Design review: a nanobody against a bacterial DUF4242 domain-containing protein

Target sequence: MAPMHTYMVDCDLPGMTREQLAGSQARIQRACEQAAARGDVVRYLRAIWVPVDGRVMYLFQAPDATAVEAVCRAAEVPFLRVVDAVDGNGL

Starting nanobody (VHH): QVQLVESGGGLVQPGGSLRLSCAASGFISGFIIMGWYRQAPGKQRELVARFATPFFTNYADSVKGRFTISGDNAKNTVYLQMNSLKPEDTAVYYCNARVRRSRSSGTLQDYWGQGTQVTVSS

Predicted starting complex, target first:
Amino acid sequence: MAPMHTYMVDCDLPGMTREQLAGSQARIQRACEQAAARGDVVRYLRAIWVPVDGRVMYLFQAPDATAVEAVCRAAEVPFLRVVDAVDGNGL
Amino acid sequence: QVQLVESGGGLVQPGGSLRLSCAASGFISGFIIMGWYRQAPGKQRELVARFATPFFTNYADSVKGRFTISGDNAKNTVYLQMNSLKPEDTAVYYCNARVRRSRSSGTLQDYWGQGTQVTVSS
């Protein structure tokens, strides 16, 4: 099986509410389940939200960035970029 | 470059309605957030409403329940339905678009329309 990498999805969403964040996470989880049904393993980890900056970063584990992008599009989460990341807790 | 074309302003009586439109044209690659700001004489420009998707909208407290922002992502167009208009809504309304500069960057470019006058007066 292809190795899994950590990805950060970088989003500019000024004015986002806690309800909108929770809704986005629910849509992401559903999109991950649907991707798994197609054989595309994308695991959602957590969101890091900086409300004062209007910035949210969603963390994933996946075999490549394209799989993460597809999940975000299906979840209707607009993103600026998807980048390789390292979770410091896993070092 | 991105150009913004606004329409729909005008003179209306208190309690009336107007619908503003803003279309973004030019090269837009992926990410865009559109919104409406307003500036009354002697005041600073303030956010009215912002639209990224139907799931990511927000409003100034002063317009909640009266104004509705919506959009058509395929056309890069945003609409502002303004109901129950009050004299204090009188302002020049500006369309704004925040567009991703490049696919790999986390940076954005702001674009502004020329503004459209909304006047609420008996």
């Amino acid at each position: 099986m292809a190795p899994m990498h950590t990805y950060m999805v970088d989003c500019d969403l000024p004015g986002m509410t806690r309800e909108q964040l929770a809704g986005s996470q629910a849509r992401i989880q559903r999109a991950c389940e649907q991707a798994a049904a197609r054989g595309d393993v994308v695991r959602y980890l957590r969101a890091i939200w900086v409300p004062v900056d209007g910035r949210v970063m969603y963390l994933f584990q996946a075999p490549d960035a394209t799989a993460v992008e597809a999940v975000c599009r299906a979840a209707e989460v607009p993103f600026l970029r998807v980048v390789d990341a390292v979770d410091g807790n896993g070092l | 470059q991105v150009q913004l074309v606004e329409s729909g302003g005008g003179l209306v009586q208190p309690g009336g309605s107007l619908r503003l439109s803003c279309a973004a044209s030019g090269f837009i690659s992926g990410f865009i957030i559109m919104g409406w700001y307003r500036q009354a004489p002697g005041k600073q420009r303030e956010l009215v409403a912002r639209f990224a998707t139907p799931f990511f909208t927000n409003y100034a407290d002063s317009v909640k329940g009266r104004f509705t922002i919506s959009g058509d992502n395929a056309k890069n167009t945003v609409y502002l339905q303004m109901n129950s208009l009050k004299p204090e809504d009188t302002a020049v309304y500006y369309c704004n678009a925040r567009v991703r500069r490049s696919r790999s960057s986390g940076t954005l470019q702001d674009y502004w329309g020329q503004g459209t006058q909304v006047t609420v007066s008996s």

The site spans the target's Asp12 to Thr17 segment, helical residues Gln20, Ser24 and Arg27, strand residues Asp10 and Arg55, and the stretch from Glu76 to Arg81. All structures and binding effects here are computed, not measured, and may be mistaken. Numbering is sequential along each chain, not by an antibody scheme. Every swap is in the binder, and each variant is compared with the template, the best design so far.

1. With p.Phe55Leu + p.Ser104Ala, predicted affinity for the target rises. In CDR2, Leu55 packs against target Arg27 and Glu76 as Phe55 did, though without the backbone hydrogen bond to Gln20, so a ring seems unnecessary here. In CDR3, position 104 goes from grazing target Arg81 to a backbone hydrogen bond with it, and binder Ile33 now meets target Asp12. Neither swap can be credited alone, and both enter the template.

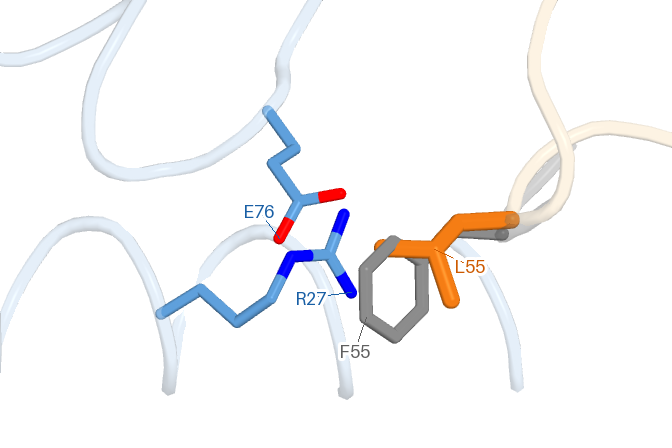
The p.Phe55Leu swap beside target Arg27 and Glu76, with the old side chain gray, the new one orange and target residues blue. Here and below, any dashes link polar atoms that lie close in one sampled model; the text follows the consensus of the predictions, so the two can differ.

2. The p.Arg98Tyr + p.Ser105Arg variant, modelled with the target, seems a far weaker binder and finds no reliable pose. Arg98 in CDR3 forms a salt bridge with target Asp12, which neutral tyrosine cannot replace. Ser105 only brushes target Arg81, and arginine there would bring like charges together. Either change could be responsible.

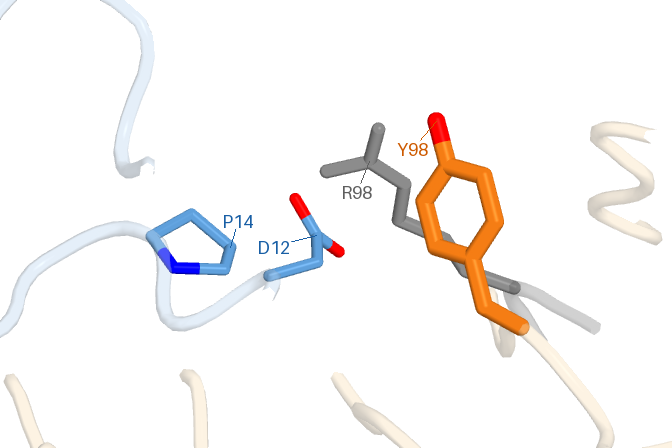
The p.Arg98Tyr swap, overlaid on the template's pose, with target Asp12 and Pro14.

3. The p.Gly106Asp + p.Leu108Ala variant is expected to bind much worse, and its placement becomes uncertain. In the template's CDR3, the Gly106 backbone hydrogen-bonds to target Arg55, while Leu108 rests on target Asp12 and Leu80. Aspartate might look suited to a nearby arginine, but it restricts the backbone more than glycine does, and alanine removes most of the leucine's packing surface.

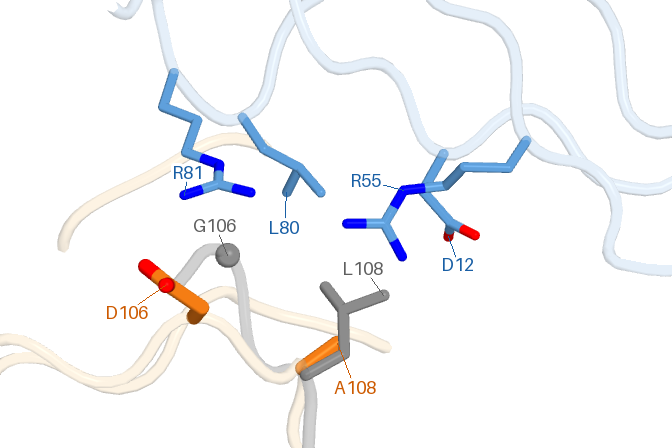
The p.Gly106Asp + p.Leu108Ala swaps on the template's pose, with target Asp12, Arg55, Leu80 and Arg81.

4. For p.Phe56Thr + p.Gly106Ser, the computed verdict is a large loss, with no dependable binding mode. Phe56 in CDR2 lies against target Leu13, Met16, Gln20 and Pro78, a mostly nonpolar patch that threonine is probably too small to cover. Gly106 is also replaced, so the cause is not isolated.

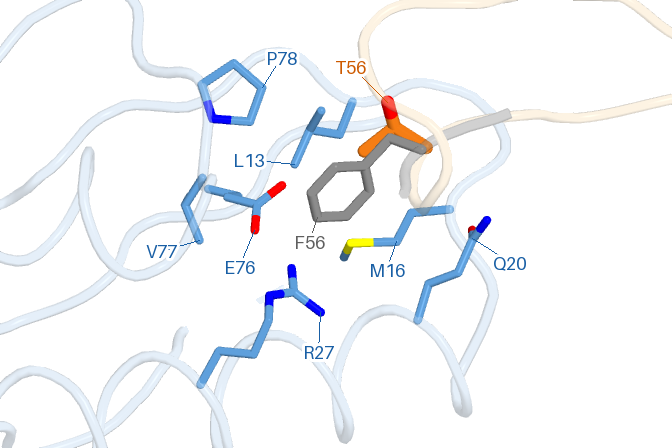
The p.Phe56Thr swap on the template's pose, with target Leu13, Met16, Gln20, Arg27 and Pro78.

5. Judged against the template, the predicted hold of p.Arg50Tyr + p.Thr53His + p.Phe56Leu + p.Gly106Leu is far looser. No convincing complex forms. The swaps disturb much of CDR2 at once: Arg50's packing and hydrogen bond at target Pro14, Thr53's contact with target Pro78, and the Phe56 patch. With the glycine facing target Arg55 gone too, little can be said of any one position.

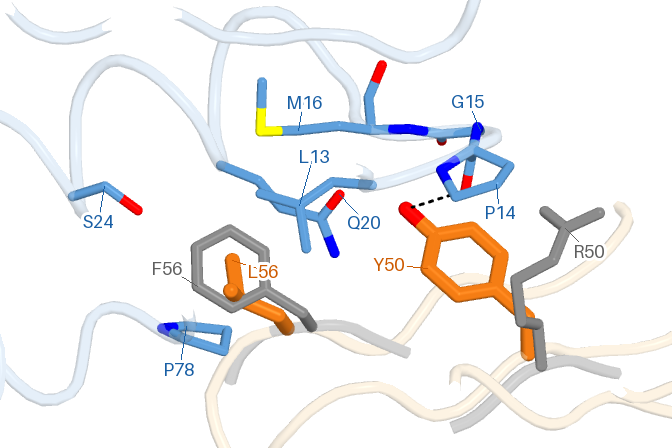
The p.Phe56Leu and p.Arg50Tyr swaps near target Leu13, Pro14, Met16 and Pro78.

6. With p.Leu55Ile + p.Asn58Asp + p.Ala104Thr + p.Ser105Tyr, modelled affinity falls steeply and the pose is unresolved. Asn58 donates a hydrogen bond to the backbone of target Pro14, which charged aspartate cannot do. Isoleucine alters the shape presented to target Arg27 and Glu76, and the other swaps add bulk near target Arg81. Any of these may contribute.

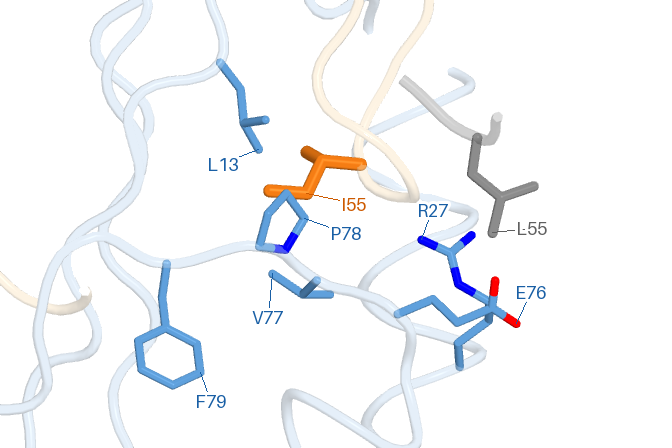
The p.Leu55Ile swap on the template's pose, with target Arg27, Glu76 and Pro78.

7. In the modelled complex, p.Phe31Ile + p.Ala104Tyr seems no different as a binder. Ile31 in CDR1 gives up the ring's packing on target Pro78, Phe79 and Leu80, while Tyr104 keeps the backbone bond to target Arg81. Binder Arg50 loses its bond to target Pro14, but Ile32 reaches target Leu80 and Arg100 bonds to the target Phe79 backbone, perhaps compensating. The template is unchanged.

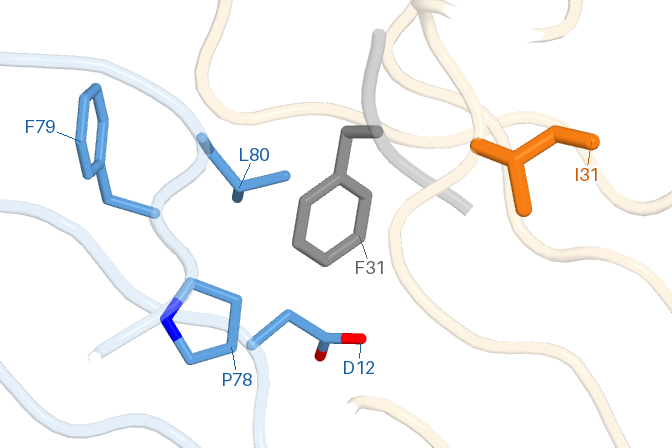
The p.Phe31Ile swap with target Pro78, Phe79 and Leu80.

8. The p.Phe31Met + p.Phe56Tyr variant is predicted to bind the target less well. Met31 retains target Pro78 and Leu80 but misses Phe79. Tyr56 stays on target Leu13, Met16 and Pro78 and gains hydrogen bonds to Ser24 and Arg27, yet no longer packs on Gln20. The new polar contacts apparently do not outweigh what the pair gives up.

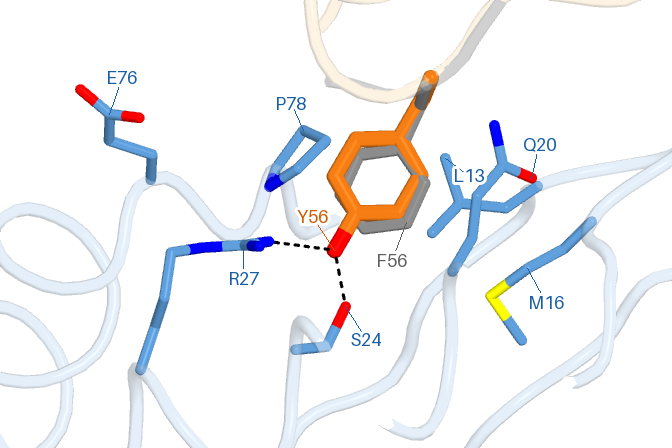
The p.Phe56Tyr swap among target Leu13, Met16, Gln20, Ser24, Arg27 and Pro78.

9. For p.Ile32Ser + p.Ile33Ser + p.Arg101Val + p.Ala104Ser, the predicted verdict is a gain. In CDR1, Ser32 hydrogen-bonds to target Asp12 where isoleucine had no stable contact, and Ser33 only skims that aspartate where Ile33 packed on it. Small hydroxyl groups plausibly suit a carboxylate better than hydrocarbon does. Position 101 stays clear of the target, and the restored Ser104 keeps the backbone bond to target Arg81. Binder Asn58 gains a bond to target Gln20, while Phe31 loses its packing altogether. All four swaps carry forward, with the credit undivided.

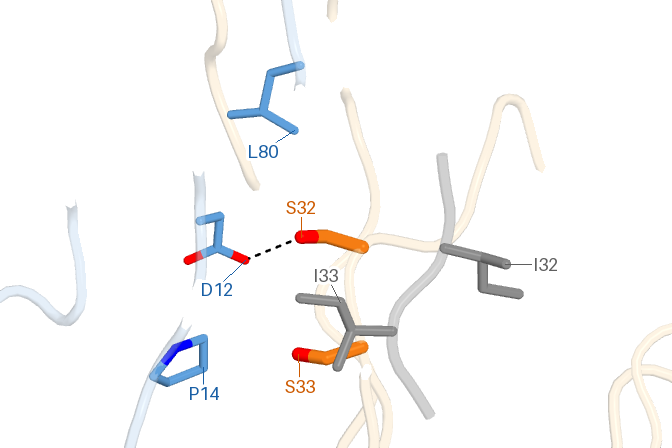
The p.Ile33Ser and p.Ile32Ser swaps with target Asp12, Pro14 and Leu80.

10. Against the new template, p.Phe56Asp + p.Asn58Tyr is predicted to hold far more loosely, with no settled position on the target. Aspartate would put a charge into the nonpolar patch around target Leu13 and Pro78. Tyrosine replaces a compact amide that now bonds to both target Gln20 and the Gly15 backbone. Both changes look costly.

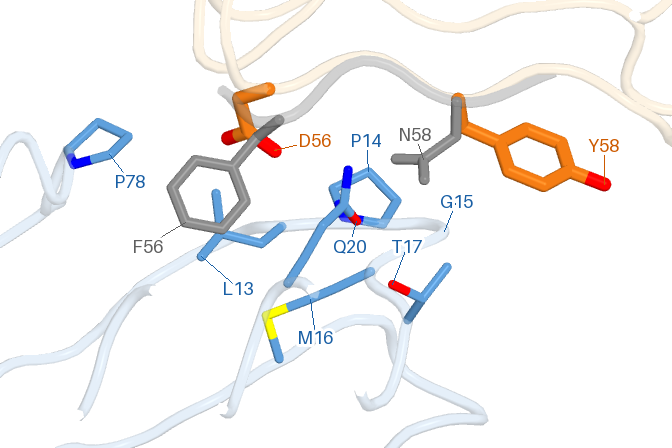
The p.Phe56Asp + p.Asn58Tyr swaps on the template's pose, with target Leu13, Gly15, Met16, Gln20 and Pro78.

11. With p.Phe56His + p.Ser105Pro, expected affinity drops sharply. His56 touches target Leu13 and Pro78 and hydrogen-bonds to Ser24, but loses Met16 and Gln20. Pro105 packs on target Arg81, which serine only grazed. The smaller, more polar ring probably covers its patch poorly, although proline may also constrain CDR3.

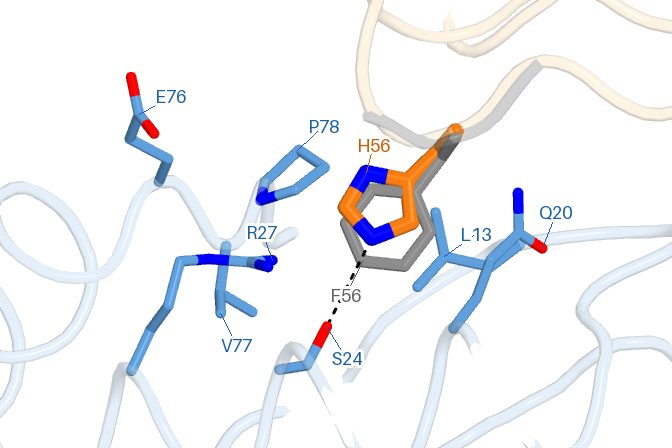
The p.Phe56His swap with target Leu13, Gln20, Ser24 and Pro78.

12. The p.Arg100Lys + p.Leu108Phe variant, as modelled, appears a weaker binder. Both original CDR3 residues pack on target Leu80. Lys100 keeps the charge but makes only glancing contact with target Phe79 and Leu80, and Phe108 retains only target Asp12. Uncovering Leu80 is a likely cost.

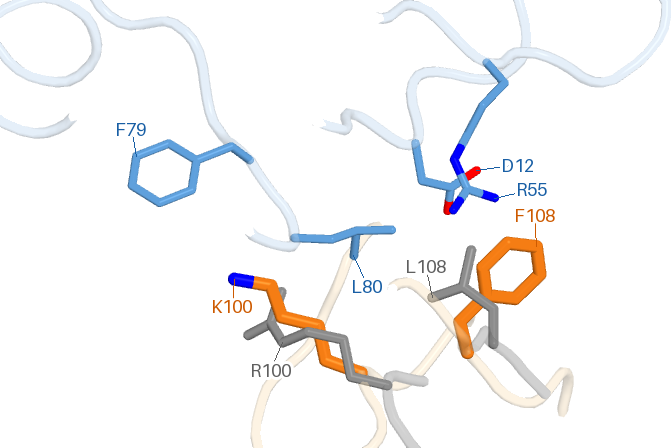
The p.Leu108Phe and p.Arg100Lys swaps with target Asp12, Phe79 and Leu80.

13. The p.Phe56Tyr + p.Leu108Met variant is expected to bind about as well as the template, and is not carried forward. This time Tyr56 keeps all of phenylalanine's packing, target Gln20 included, while bonding to target Ser24 and Arg27. Flexible Met108 preserves contact with target Asp12 and Leu80. Binder Ser32 adds a bond to the target Asp12 backbone and Arg98 meets target Pro14, but the extra contacts bring no evident benefit.

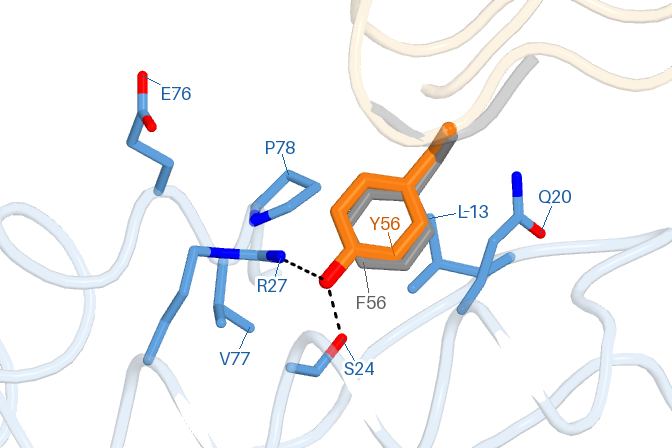
The p.Phe56Tyr swap with target Leu13, Gln20, Ser24, Arg27 and Pro78.

14. For p.Arg50Leu + p.Thr53Ile + p.Asn58His + p.Arg100Met, the modelled verdict is a heavy loss. Leu50, Ile53 and Met100 still pack on target Pro14, Pro78 and Leu80, respectively. His58 keeps its contacts with target Gly15 but not the bond to Gln20, and binder Leu55 slips off target Arg27. These modest changes do not fully explain so large a drop.

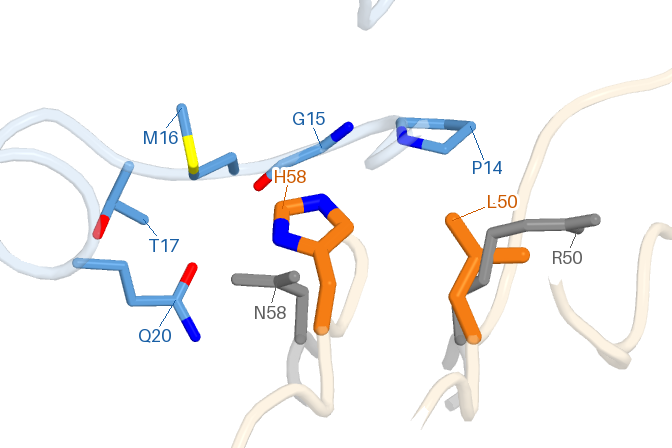
The p.Asn58His and p.Arg50Leu swaps with target Pro14, Gly15 and Gln20.

15. Compared with the template, p.Arg103Ser + p.Leu108Phe has a much looser predicted grip. Position 103 in CDR3 lies at the fringe of target Leu80 and Arg81 with either residue. Phe108 again keeps target Asp12 and loses Leu80, suggesting that a rigid ring fits poorly here. The contacts do not show why this pair fares so much worse than the template when so little else moves.

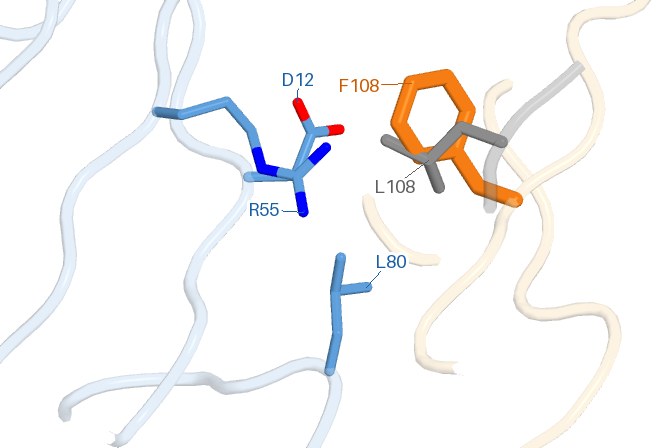
The p.Leu108Phe swap with target Asp12, Arg55 and Leu80.

16. With p.Ser32Thr + p.Gly106Glu, computed affinity falls. Thr32 preserves the hydrogen bond to target Asp12. Glu106 packs on target Arg81, but the backbone bond that glycine made to target Arg55 is gone, making this the likelier cause. The complex still forms in the model, so a side chain at 106 can be accommodated, apparently at a price.

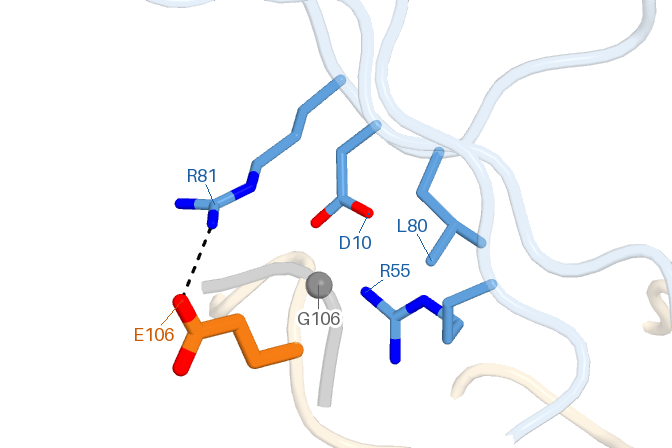
The p.Gly106Glu swap with target Asp10, Arg55, Leu80 and Arg81.

17. Modelled on the target, p.Leu108Val + p.Asp110Glu seems a stronger binder. Val108 keeps leucine's packing on target Asp12 and Leu80 with a shorter side chain, and neither acid at CDR3 position 110 has a lasting target contact. Binder Ser32 gains a bond to the target Asp12 backbone. Valine may allow a closer fit, though an indirect effect of Glu110 cannot be excluded. Both swaps join the template.

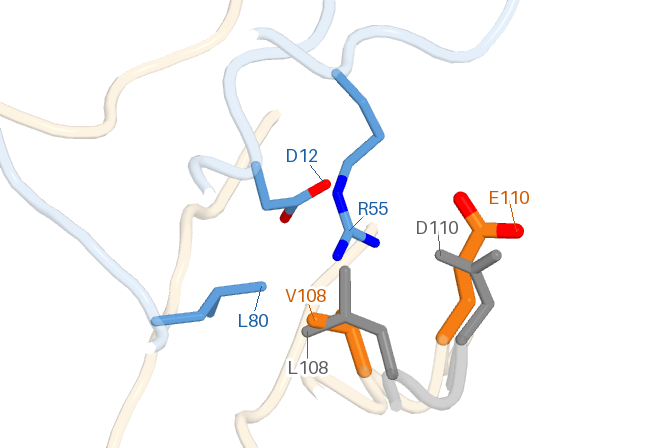
The p.Leu108Val + p.Asp110Glu swaps with target Asp12, Arg55 and Leu80.

18. The p.Arg98Phe + p.Gly106Ala variant is predicted to bind far worse, and cannot be placed with confidence. Phenylalanine removes the charge that pairs with target Asp12, and alanine may disturb the backbone that bonds to target Arg55. The result echoes earlier losses at both positions without separating them.

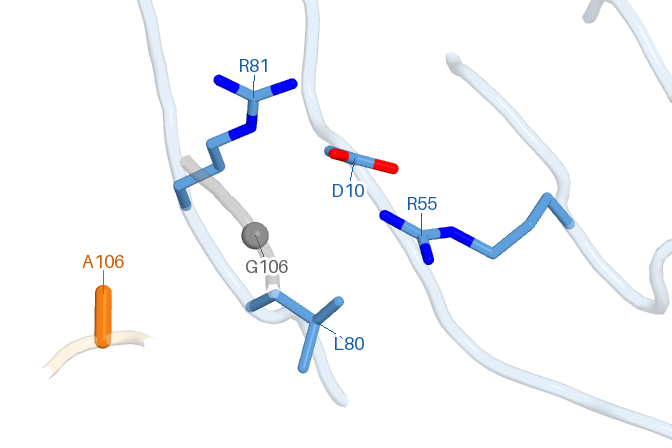
The p.Gly106Ala swap on the template's pose, with target Asp10, Arg55, Leu80 and Arg81.

19. For p.Ile28Thr + p.Ser32Thr, the predicted verdict is neutral, and the template stays. Position 28 in CDR1 has no steady hold on the target before or after. Thr32 keeps the bond to the target Asp12 side chain but not to its backbone, while binder Arg100 bonds to the target Leu80 backbone and the Ser105 backbone to target Arg81. This tolerance of threonine points further toward Glu106 as the problem in variant 16.

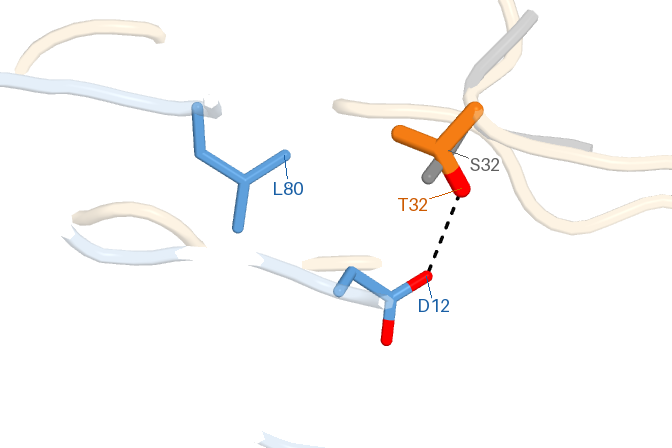
The p.Ser32Thr swap with target Asp12 and Leu80.

The best design overall is variant 17, predicted to bind far better than the starting nanobody, with a confidently modelled interface. Its net changes are p.Ile32Ser + p.Ile33Ser + p.Phe55Leu + p.Arg101Val + p.Leu108Val + p.Asp110Glu.

Final sequence: QVQLVESGGGLVQPGGSLRLSCAASGFISGFSSMGWYRQAPGKQRELVARFATPLFTNYADSVKGRFTISGDNAKNTVYLQMNSLKPEDTAVYYCNARVRVSRSSGTVQEYWGQGTQVTVSS

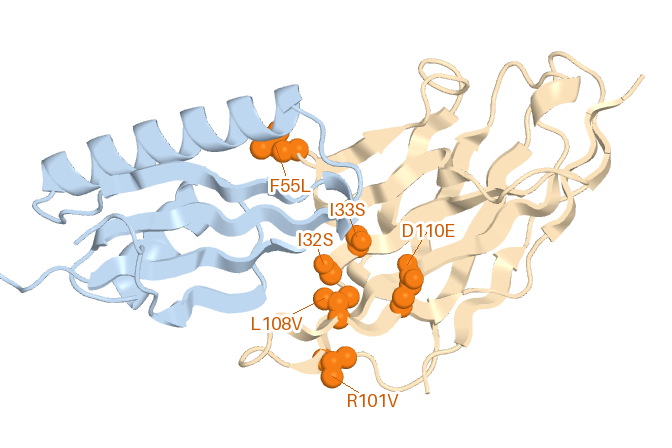
The whole final complex, with the target pale blue, the binder pale orange and side chains that differ from the start as orange spheres.

Since every variant combines swaps, the preferences of this target are inferences. In CDR2, the predictions favor phenylalanine at 56 for the patch formed by target Leu13, Met16, Gln20 and Pro78. Tyrosine can be tolerated, but smaller or charged replacements appear only in heavy losses. Around it, they favor Leu55 against target Arg27 and Glu76, Asn58 bonding to target Gly15 and Gln20, and retaining Arg50 and Thr53 on target Pro14 and Pro78. The backbones of binder residues 55 and 57 also bond to target Gln20.

At target Asp12, the predictions favor a positive charge from Arg98 and a small hydroxyl side chain at 32. Target Leu80 is best served by Arg100 and a medium-sized aliphatic residue at 108, with valine in the best design. Glycine is preferred at 106, where the backbone meets target Arg55. Binder positions 31 and 104 look more permissive.

The predictions argue against aromatic rings at 98 or 108, any of the tested side chains at 106, replacing Asn58, and trading nonpolar packing at 56 for extra hydrogen bonds.